Nanobody design against adenosylmethionine decarboxylase

The target was adenosylmethionine decarboxylase, an enzyme of polyamine synthesis, from the Bacteroidota/Chlorobiota group. The site was an acidic helical face and the strand beside it, and the binder was a nanobody of 119 residues.

Target sequence: MMNKYSLIFEMCHCKKHNLYDNQLVEKLFTDMLKSSGFTVITTMKHDFEPQGLTFVAILSESHALVHSYPEENRLSIDIYTCSDPDKLENFIELATHEFEPEKYFFKVLDRNRLVDE

Starting nanobody: EVQLVESGGGVVQPGGSLRLSCAASGSIKRVNARAWYRQAPGKQRELVALITRTGVIKSADSVKGRFTISRVNAKDTVYLQMNSLRPEDTALYYCYMGFFSPSFLRRYWGQGTLVTVSS

The two are predicted to dock like this:
């Protein structure tokens, strides 16, 4: 397996969706993963008090997770994949259209290049 | 500066068809996503359809089966074929193109083309 890519992705001040609704965040995250071309195998979650979610998806070729900070209208997302990195591009486009953040940051890391350096 | 120019809007009867076109006025090296949005009077702008570079398509439920987004290979263009038009499709239609790199996304928006569906 040659591909090893990590996405680090922050969406800040999201203008769409009630991020206090953990079930909605789970559904949207899962739907975006599937639409991006990932196969979701199983999931785990933790609901925080008074608010917030950590949701983890095991994918056929790796994993994805989201942490919600509803009080900041913020989502912090990590995706690791051994498949086609174009799926990460798809996810970023779908997510930014879905949540409409005022500000976002991402970086796609080629983990093979980190080892070779 | 790159500008997106829409065309193909107009007045059409219910049940009719229109084809919207959008082209960039400059060079955008690698367009990752192309989309159409619309805004009816008094309403918020909404996504109509989006197509990614790899062919992933997302459409609003209200237009599924009636509207088809497409692009021409190796061009900075996007099209929207609108069939079975209804009065509620009346809106200003905006073109969107996104340019992706590993650490940023640059977004381009058109000025809009008006579609009026009147009985």
């Amino acid at each position: 397996m040659m591909n090893k890519y990590s996405l680090i992705f922050e969406m800040c001040h999201c203008k769409k969706h009630n991020l206090y609704d953990n079930q909605l965040v789970e559904k949207l995250f899962t739907d975006m993963l599937k639409s991006s071309g990932f196969t979701v195998i199983t999931t785990m979650k933790h609901d925080f008090e008074p608010q917030g979610l950590t949701f983890v998806a095991i994918l056929s070729e790796s994993h994805a997770l989201v942490h919600s900070y509803p009080e900041e209208n913020r989502l912090s997302i990590d995706i690791y994949t051994c498949s086609d990195p174009d799926k990460l591009e798809n996810f970023i486009e779908l997510a930014t259209h879905e949540f409409e953040p005022e500000k976002y940051f991402f970086k796609v890391l080629d983990r093979n290049r980190l080892v070779d350096e | 500066e790159v500008q997106l120019v829409e065309s193909g809007g107009g007045v059409v009867q219910p049940g009719g068809s229109l084809r919207l076109s959008c082209a960039a006025s400059g060079s955008i090296k690698r367009v990752n996503a192309r989309a159409w949005y619309r805004q009816a009077p008094g309403k918020q702008r909404e996504l109509v359809a989006l197509i990614t570079r790899t062919g992933v398509i997302k459409s609003a439920d209200s237009v599924k089966g009636r509207f088809t987004i497409s692009r021409v290979n190796a061009k900075d263009t996007v099209y929207l074929q609108m069939n079975s038009l209804r009065p509620e499709d009346t809106a200003l239609y905006y073109c969107y193109m996104g340019f992706f790199s590993p650490s940023f996304l640059r977004r381009y928006w058109g000025q809009g083309t008006l579609v009026t569906v009147s009985s």

The structures were computed rather than measured, so every effect on binding is a prediction. Numbering runs sequentially along each chain and follows no antibody scheme.

At the start, the nanobody's CDR1 and CDR2 lay along the target helix from Asp86 to Glu98, while CDR3 reached across to the strand around target Phe106. All changes below were in the binder, and each design was compared with the reference, meaning the best design up to that point.

The first design carried p.Asn32Lys + p.Phe100Arg, which made the nanobody a worse predicted binder. In CDR1, Asn32 had only grazed target Glu89 and Glu93, while Phe100 in CDR3 had rested against target Glu89, Ile92, Phe106 and Val108. The variant could not be placed reliably. Extra positive charge might seem to suit an acidic helix, but arginine was probably a poor fit for this largely greasy patch.

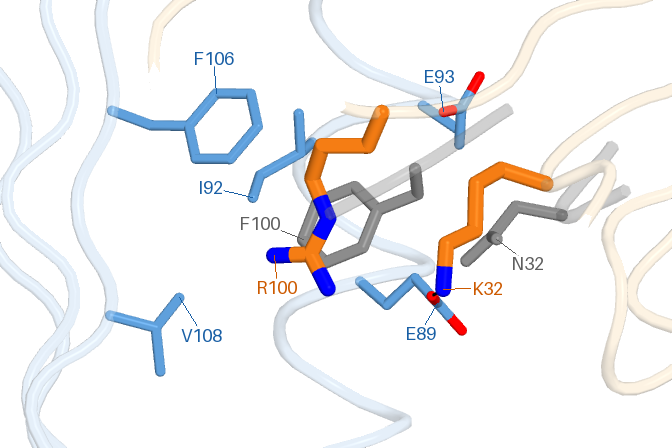
Close-up of p.Asn32Lys + p.Phe100Arg near target Glu89, Ile92, Glu93 and Phe106, with old side chains gray, new ones orange and target residues blue. Throughout, dashed lines are the polar contacts of just the one model drawn; the text goes by what most predictions agree on, which may be fewer bonds.

Next, p.Arg30Gly + p.Thr54Val made predicted binding weaker. Arg30 in CDR1 had formed salt bridges with target Asp86 and Glu89, and Thr54 in CDR2 had touched Asp86 and hydrogen bonded to Asn90. Neither glycine nor valine can supply those polar side-chain interactions, which may be why no dependable pose emerged.

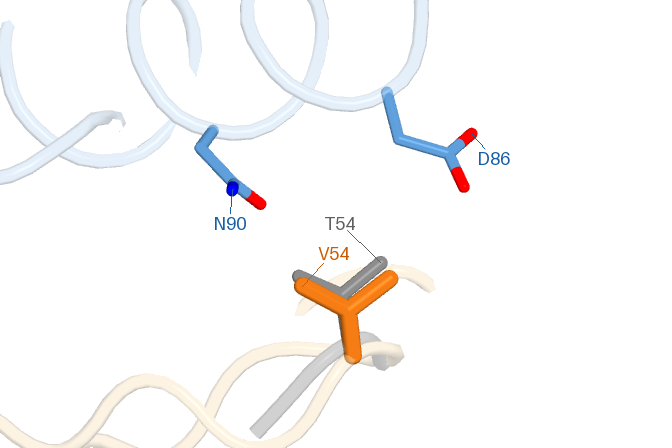
p.Thr54Val beside target Asp86 and Asn90, with the variant laid onto the earlier design's pose.

For p.Tyr96Leu + p.Pro102Asp, both in CDR3, the computed change in binding was a large increase. Leu96 gave up the tyrosine's hydrogen bond to target Glu93 but stayed against His97. Asp102 lost the proline's backbone hydrogen bond to target Val108 and only brushed Phe106. However, binder Ser103 now lay against target Phe105 and bonded backbone to backbone with Phe106, and Asn32 settled against Glu93. The loop may have found a better fit along the strand, though neither change could be credited alone. This became the reference.

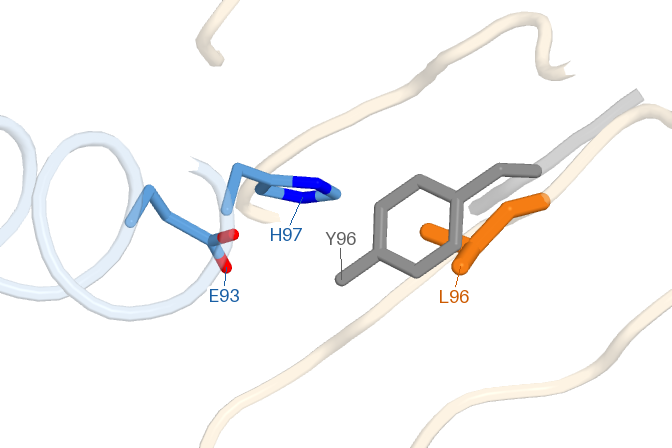
p.Tyr96Leu with target Glu93 and His97.

With p.Phe100Leu + p.Phe104Tyr + p.Leu105Ile in place, modelled binding was stronger than for the reference. Leu100 kept the ring's contacts with target Glu89, Ile92 and Phe106. Binder Tyr104 stayed against the target's own Tyr104 but let go of Phe105. Ile105 retained the leucine's contacts and its backbone hydrogen bond to target Tyr104, and also reached Phe106, suggesting a snugger fit between helix and strand. Elsewhere, binder Asn32 gained a hydrogen bond to Glu89 and Val56 met target Ser35. All three changes were carried forward.

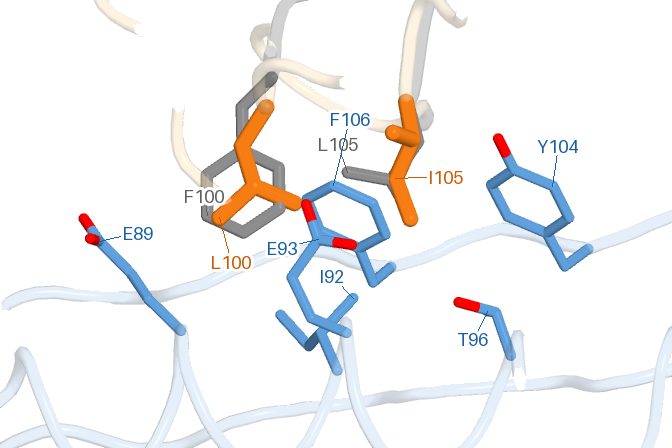
p.Phe100Leu + p.Leu105Ile among target Glu89, Ile92, Thr96, Tyr104 and Phe106.

For the p.Leu50Ile + p.Ser103Val variant, expected affinity fell. Ile50 in CDR2 still touched target His97, and Val103 still touched Phe105, but the backbone bond from position 103 to target Phe106 disappeared, as did the contact of binder Lys58 with Leu94. Since valine has the same backbone groups as serine, the lost bond suggested a shift of the loop.

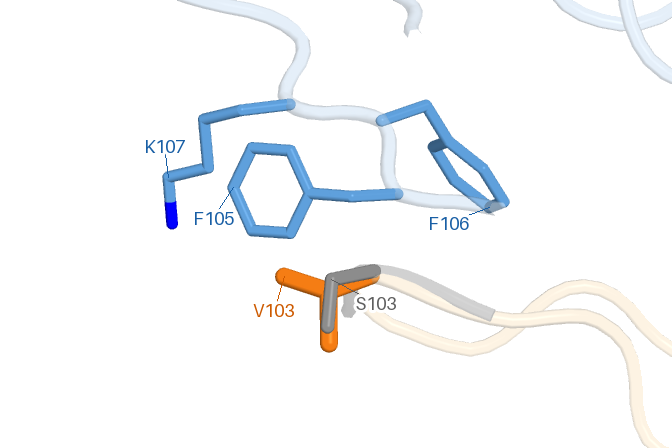
p.Ser103Val next to target Phe105, Phe106 and Lys107.

The p.Arg53Thr + p.Arg107Thr variant lost a great deal of predicted affinity. Arg53 in CDR2 had paired with target Asp86 and Glu89. Arg107 in CDR3 had by now formed a salt bridge with Glu93, hydrogen bonded to Thr96 and His97, and leaned on His97. Short, neutral threonines presumably could not replace either arginine, and the pose became uncertain.

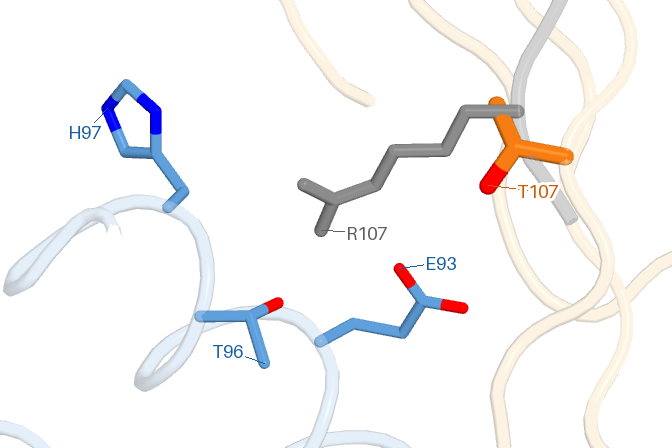
p.Arg107Thr with target Glu93, Thr96 and His97.

Introducing p.Ser101Met + p.Ser103Thr into CDR3 made the nanobody a better binder in the prediction. Met101, like the serine, only skimmed target Phe106. Thr103 preserved both the Phe105 contact and the backbone bond to Phe106. Binder Asp102 came to rest against target Lys107, while Asn32 drew away from Glu93. Threonine is branched like valine but keeps serine's hydroxyl, so it may have steadied the strand pairing, although the contacts explained little of the gain. This design became the reference.

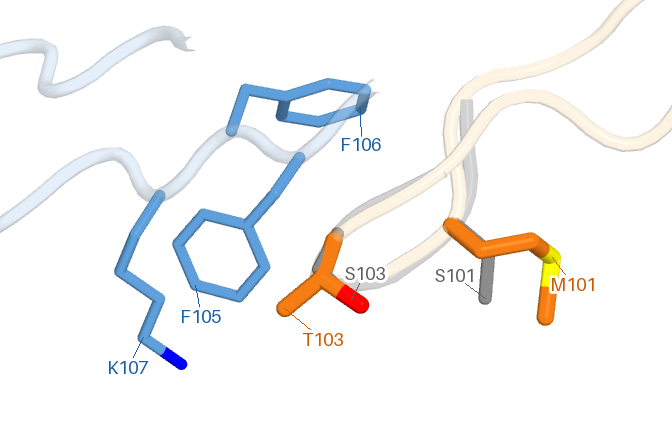
p.Ser101Met + p.Ser103Thr beside target Phe105, Phe106 and Lys107.

The combination p.Ala35His + p.Asp102Gln + p.Ile105Asp made computed binding much weaker, and left no trustworthy pose. Ala35 in CDR1 had been at the edge of contact with target His97, perhaps with little room for a ring. Glutamine removed the charge behind the salt bridge from Asp102 to target Lys107. Aspartate brought a charge to where Ile105 had nestled among target Ile92, Thr96, Tyr104 and Phe106. Any of these could have been costly.

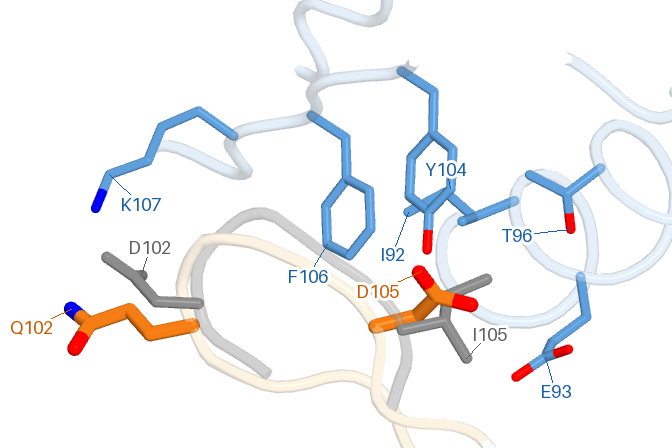
p.Asp102Gln + p.Ile105Asp near target Ile92, Tyr104, Phe106 and Lys107, with the variant laid onto the earlier design's pose.

For p.Leu96Ser + p.Ile105Val + p.Arg107Gly, the predicted effect on binding was a large decrease. All three CDR3 side chains became smaller. Leu96 had covered target His97, Ile105 had filled the space between helix and strand, and Arg107 had tied together Glu93, Thr96 and His97. The complex could not be modelled with confidence, plausibly because so much of its center was removed.

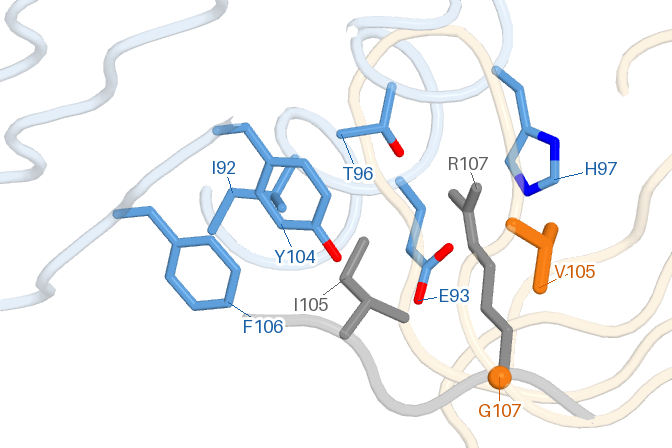
p.Ile105Val + p.Arg107Gly near target Ile92, Glu93, Thr96 and His97, with the variant laid onto the earlier design's pose.

With p.Arg30Lys + p.Leu50Gln, expected binding was far weaker than for the reference. Despite keeping the charge, Lys30 made no lasting contact in place of the salt bridges to target Asp86 and Glu89, so arginine's reach and forked tip may have mattered. Gln50 still met His97, but binder Lys58 left target Leu94, and Arg107 lost its Glu93 salt bridge and its close fit against His97.

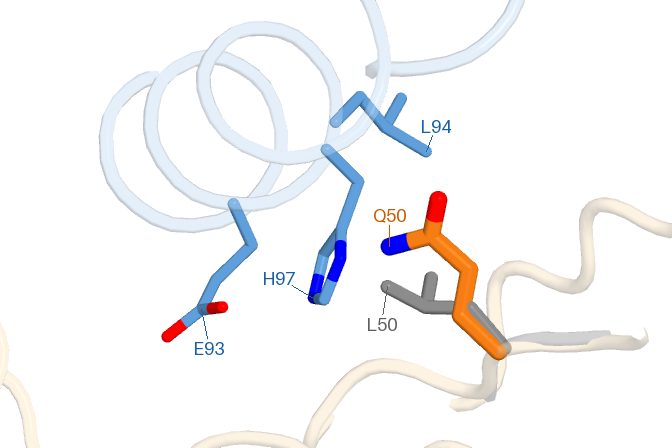
p.Leu50Gln with target Glu93, Leu94 and His97.

For the p.Leu50Arg + p.Met101Tyr variant, modelled affinity fell sharply, and no reliable placement was found. Leu50 had sat against target His97, whereas Met101 had hardly engaged Phe106. A long, charged arginine in that close contact seemed the likelier problem, but the tyrosine's effect was not separated from it.

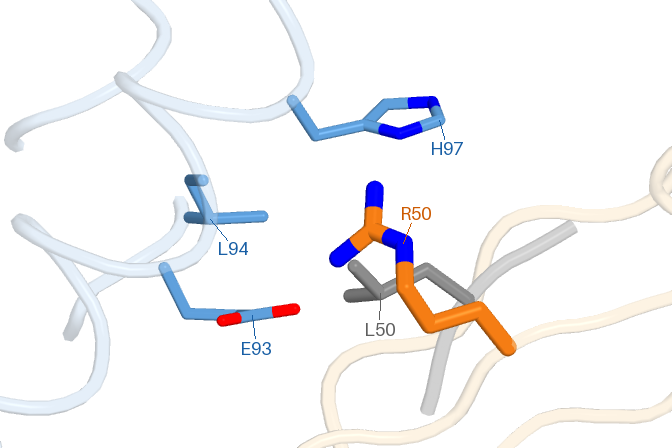
p.Leu50Arg near target Glu93, Leu94 and His97.

The p.Ala33His + p.Ile105Leu variant lost much of its computed affinity. His33 in CDR1 kept the alanine's contact with target Glu93 and added contact and a hydrogen bond with His97. Leu105 kept its backbone bond to target Tyr104 but no longer nestled against that residue, and binder Arg107 lost its salt bridge to Glu93. Leucine had served at 105 in earlier references, so crowding by the histidine was a reasonable suspect, despite its new hydrogen bond.

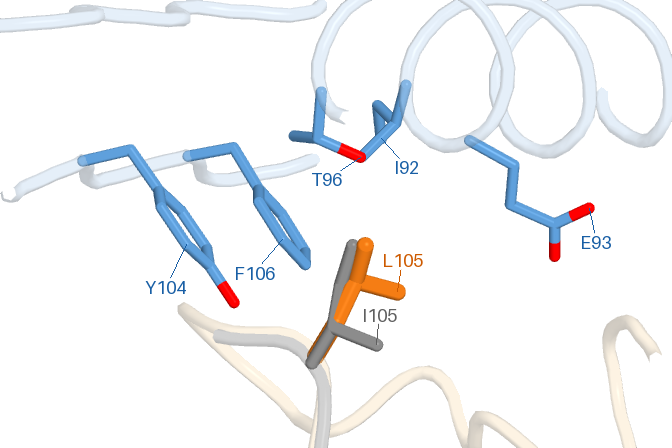
p.Ile105Leu among target Ile92, Thr96, Tyr104 and Phe106.

Restoring two starting residues with p.Leu100Phe + p.Thr103Ser left predicted binding about the same. Phe100 kept the leucine's contacts and added target Glu93, while Ser103 held both Phe105 and the backbone bond to Phe106. Binder Asp102 eased away from Lys107, and Ile105 from Ile92 and Thr96. Gains and losses may have cancelled, and the reference stayed as it was.

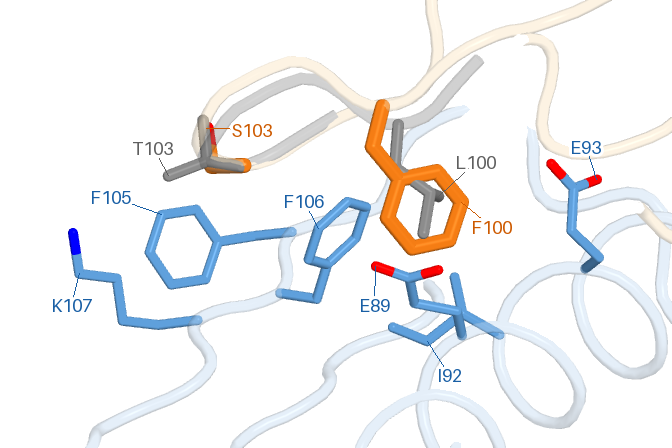
p.Leu100Phe + p.Thr103Ser with target Glu89, Ile92, Glu93, Phe105 and Phe106.

The set p.Phe99Glu + p.Tyr104Gly + p.Arg107Pro made modelled binding much weaker. Position 99 made no stable target contact before or after. Gly104 only grazed target Tyr104 and Phe106, and Pro107 retained none of the arginine's links to Glu93, Thr96 and His97. Binder Asn32 also lost its bond to Glu89, Leu100 left Ile92, and Asp102 loosened from Lys107. Glycine and proline may have reshaped CDR3 as well as removing useful side chains.

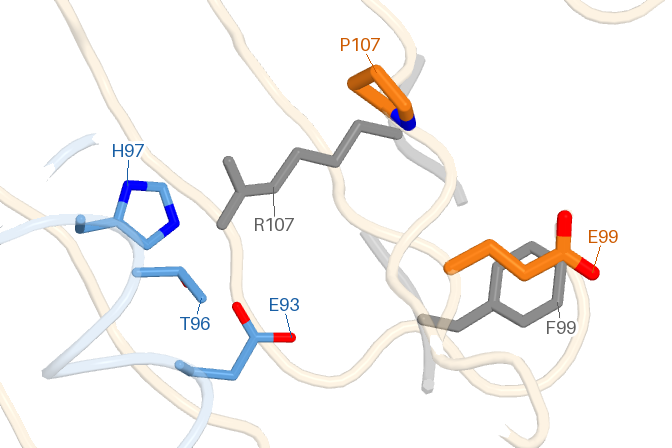
p.Phe99Glu + p.Arg107Pro, shown with target Glu93, Thr96 and His97.

For p.Leu100Ile + p.Asp102Pro, the expected change in binding was a steep decrease. Ile100 kept target Ile92 and Phe106 but traded Glu89 for Glu93, which binder Asn32 also touched again. Pro102 merely brushed Phe106 and gave up the salt bridge to target Lys107. That lost charge pair was the most evident cost, though the altered branching at 100 could have contributed.

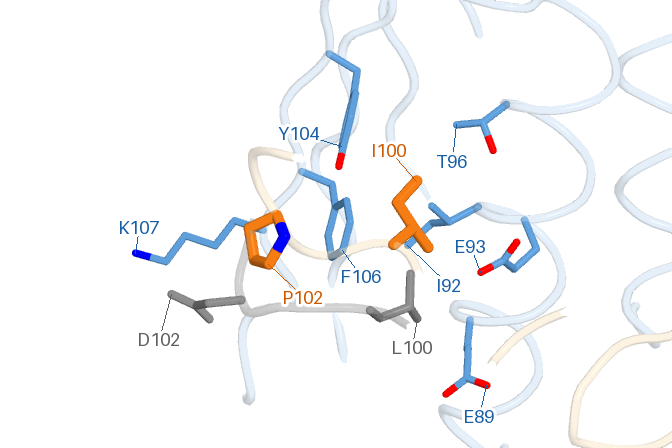
p.Leu100Ile + p.Asp102Pro near target Glu89, Ile92, Glu93, Phe106 and Lys107.

With p.Leu96Tyr + p.Tyr104Asp + p.Ile105Val in place, predicted binding was far below the reference. Tyr96 still met target His97, and Asp104 still met target Tyr104. Val105 held on to the strand but no longer reached Ile92 or Thr96 on the helix. Binder Leu100 also left Ile92, and Arg107 lost its Glu93 salt bridge and Thr96 hydrogen bond, although Asn32 regained Glu93. CDR3 appeared to have loosened from the helix.

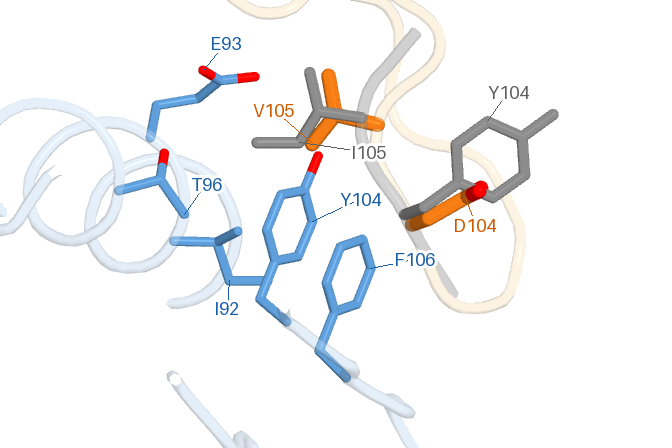
p.Tyr104Asp + p.Ile105Val with target Ile92, Thr96, Tyr104 and Phe106.

The best design overall was the one completed by p.Ser101Met + p.Ser103Thr. It carried p.Tyr96Leu + p.Phe100Leu + p.Ser101Met + p.Pro102Asp + p.Ser103Thr + p.Phe104Tyr + p.Leu105Ile, all in CDR3. It had a confidently modelled interface and was predicted to bind far better than the start.

Final nanobody: EVQLVESGGGVVQPGGSLRLSCAASGSIKRVNARAWYRQAPGKQRELVALITRTGVIKSADSVKGRFTISRVNAKDTVYLQMNSLRPEDTALYYCLMGFLMDTYIRRYWGQGTLVTVSS

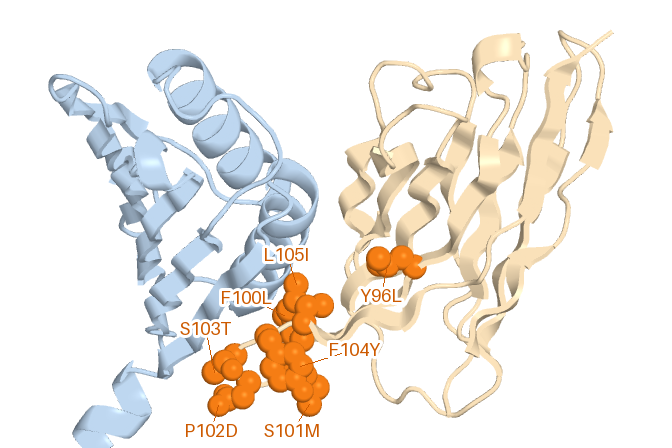
The whole final complex, with the target pale blue, the binder pale orange and side chains that differ from the start as orange spheres.

Because changes always came in groups, preferences at single positions remained inferences. Along the target helix, the predictions favored arginines at binder positions 30 and 53 facing Asp86 and Glu89, threonines at 52 and 54 bonding to Asn90, and Lys58 pairing with Glu98. They also favored Arg107 spanning target Glu93, Thr96 and His97, since every design that replaced it or broke its salt bridge fared much worse. Around target His97, they favored leucines at binder 50 and 96 beside framework Tyr37, with small alanines at 33 and 35.

Between helix and strand, the predictions favored hydrophobic side chains, with leucine or phenylalanine at binder 100 and isoleucine at 105. Along the strand, they favored an aspartate at 102 for target Lys107, serine or threonine at 103 with its backbone paired to target Phe106, and an aromatic residue at 104 against target Tyr104. They argued against charges at binder 50, 100 and 105, shortening 105 to valine, crowding the space around target His97, and giving up the interface arginines.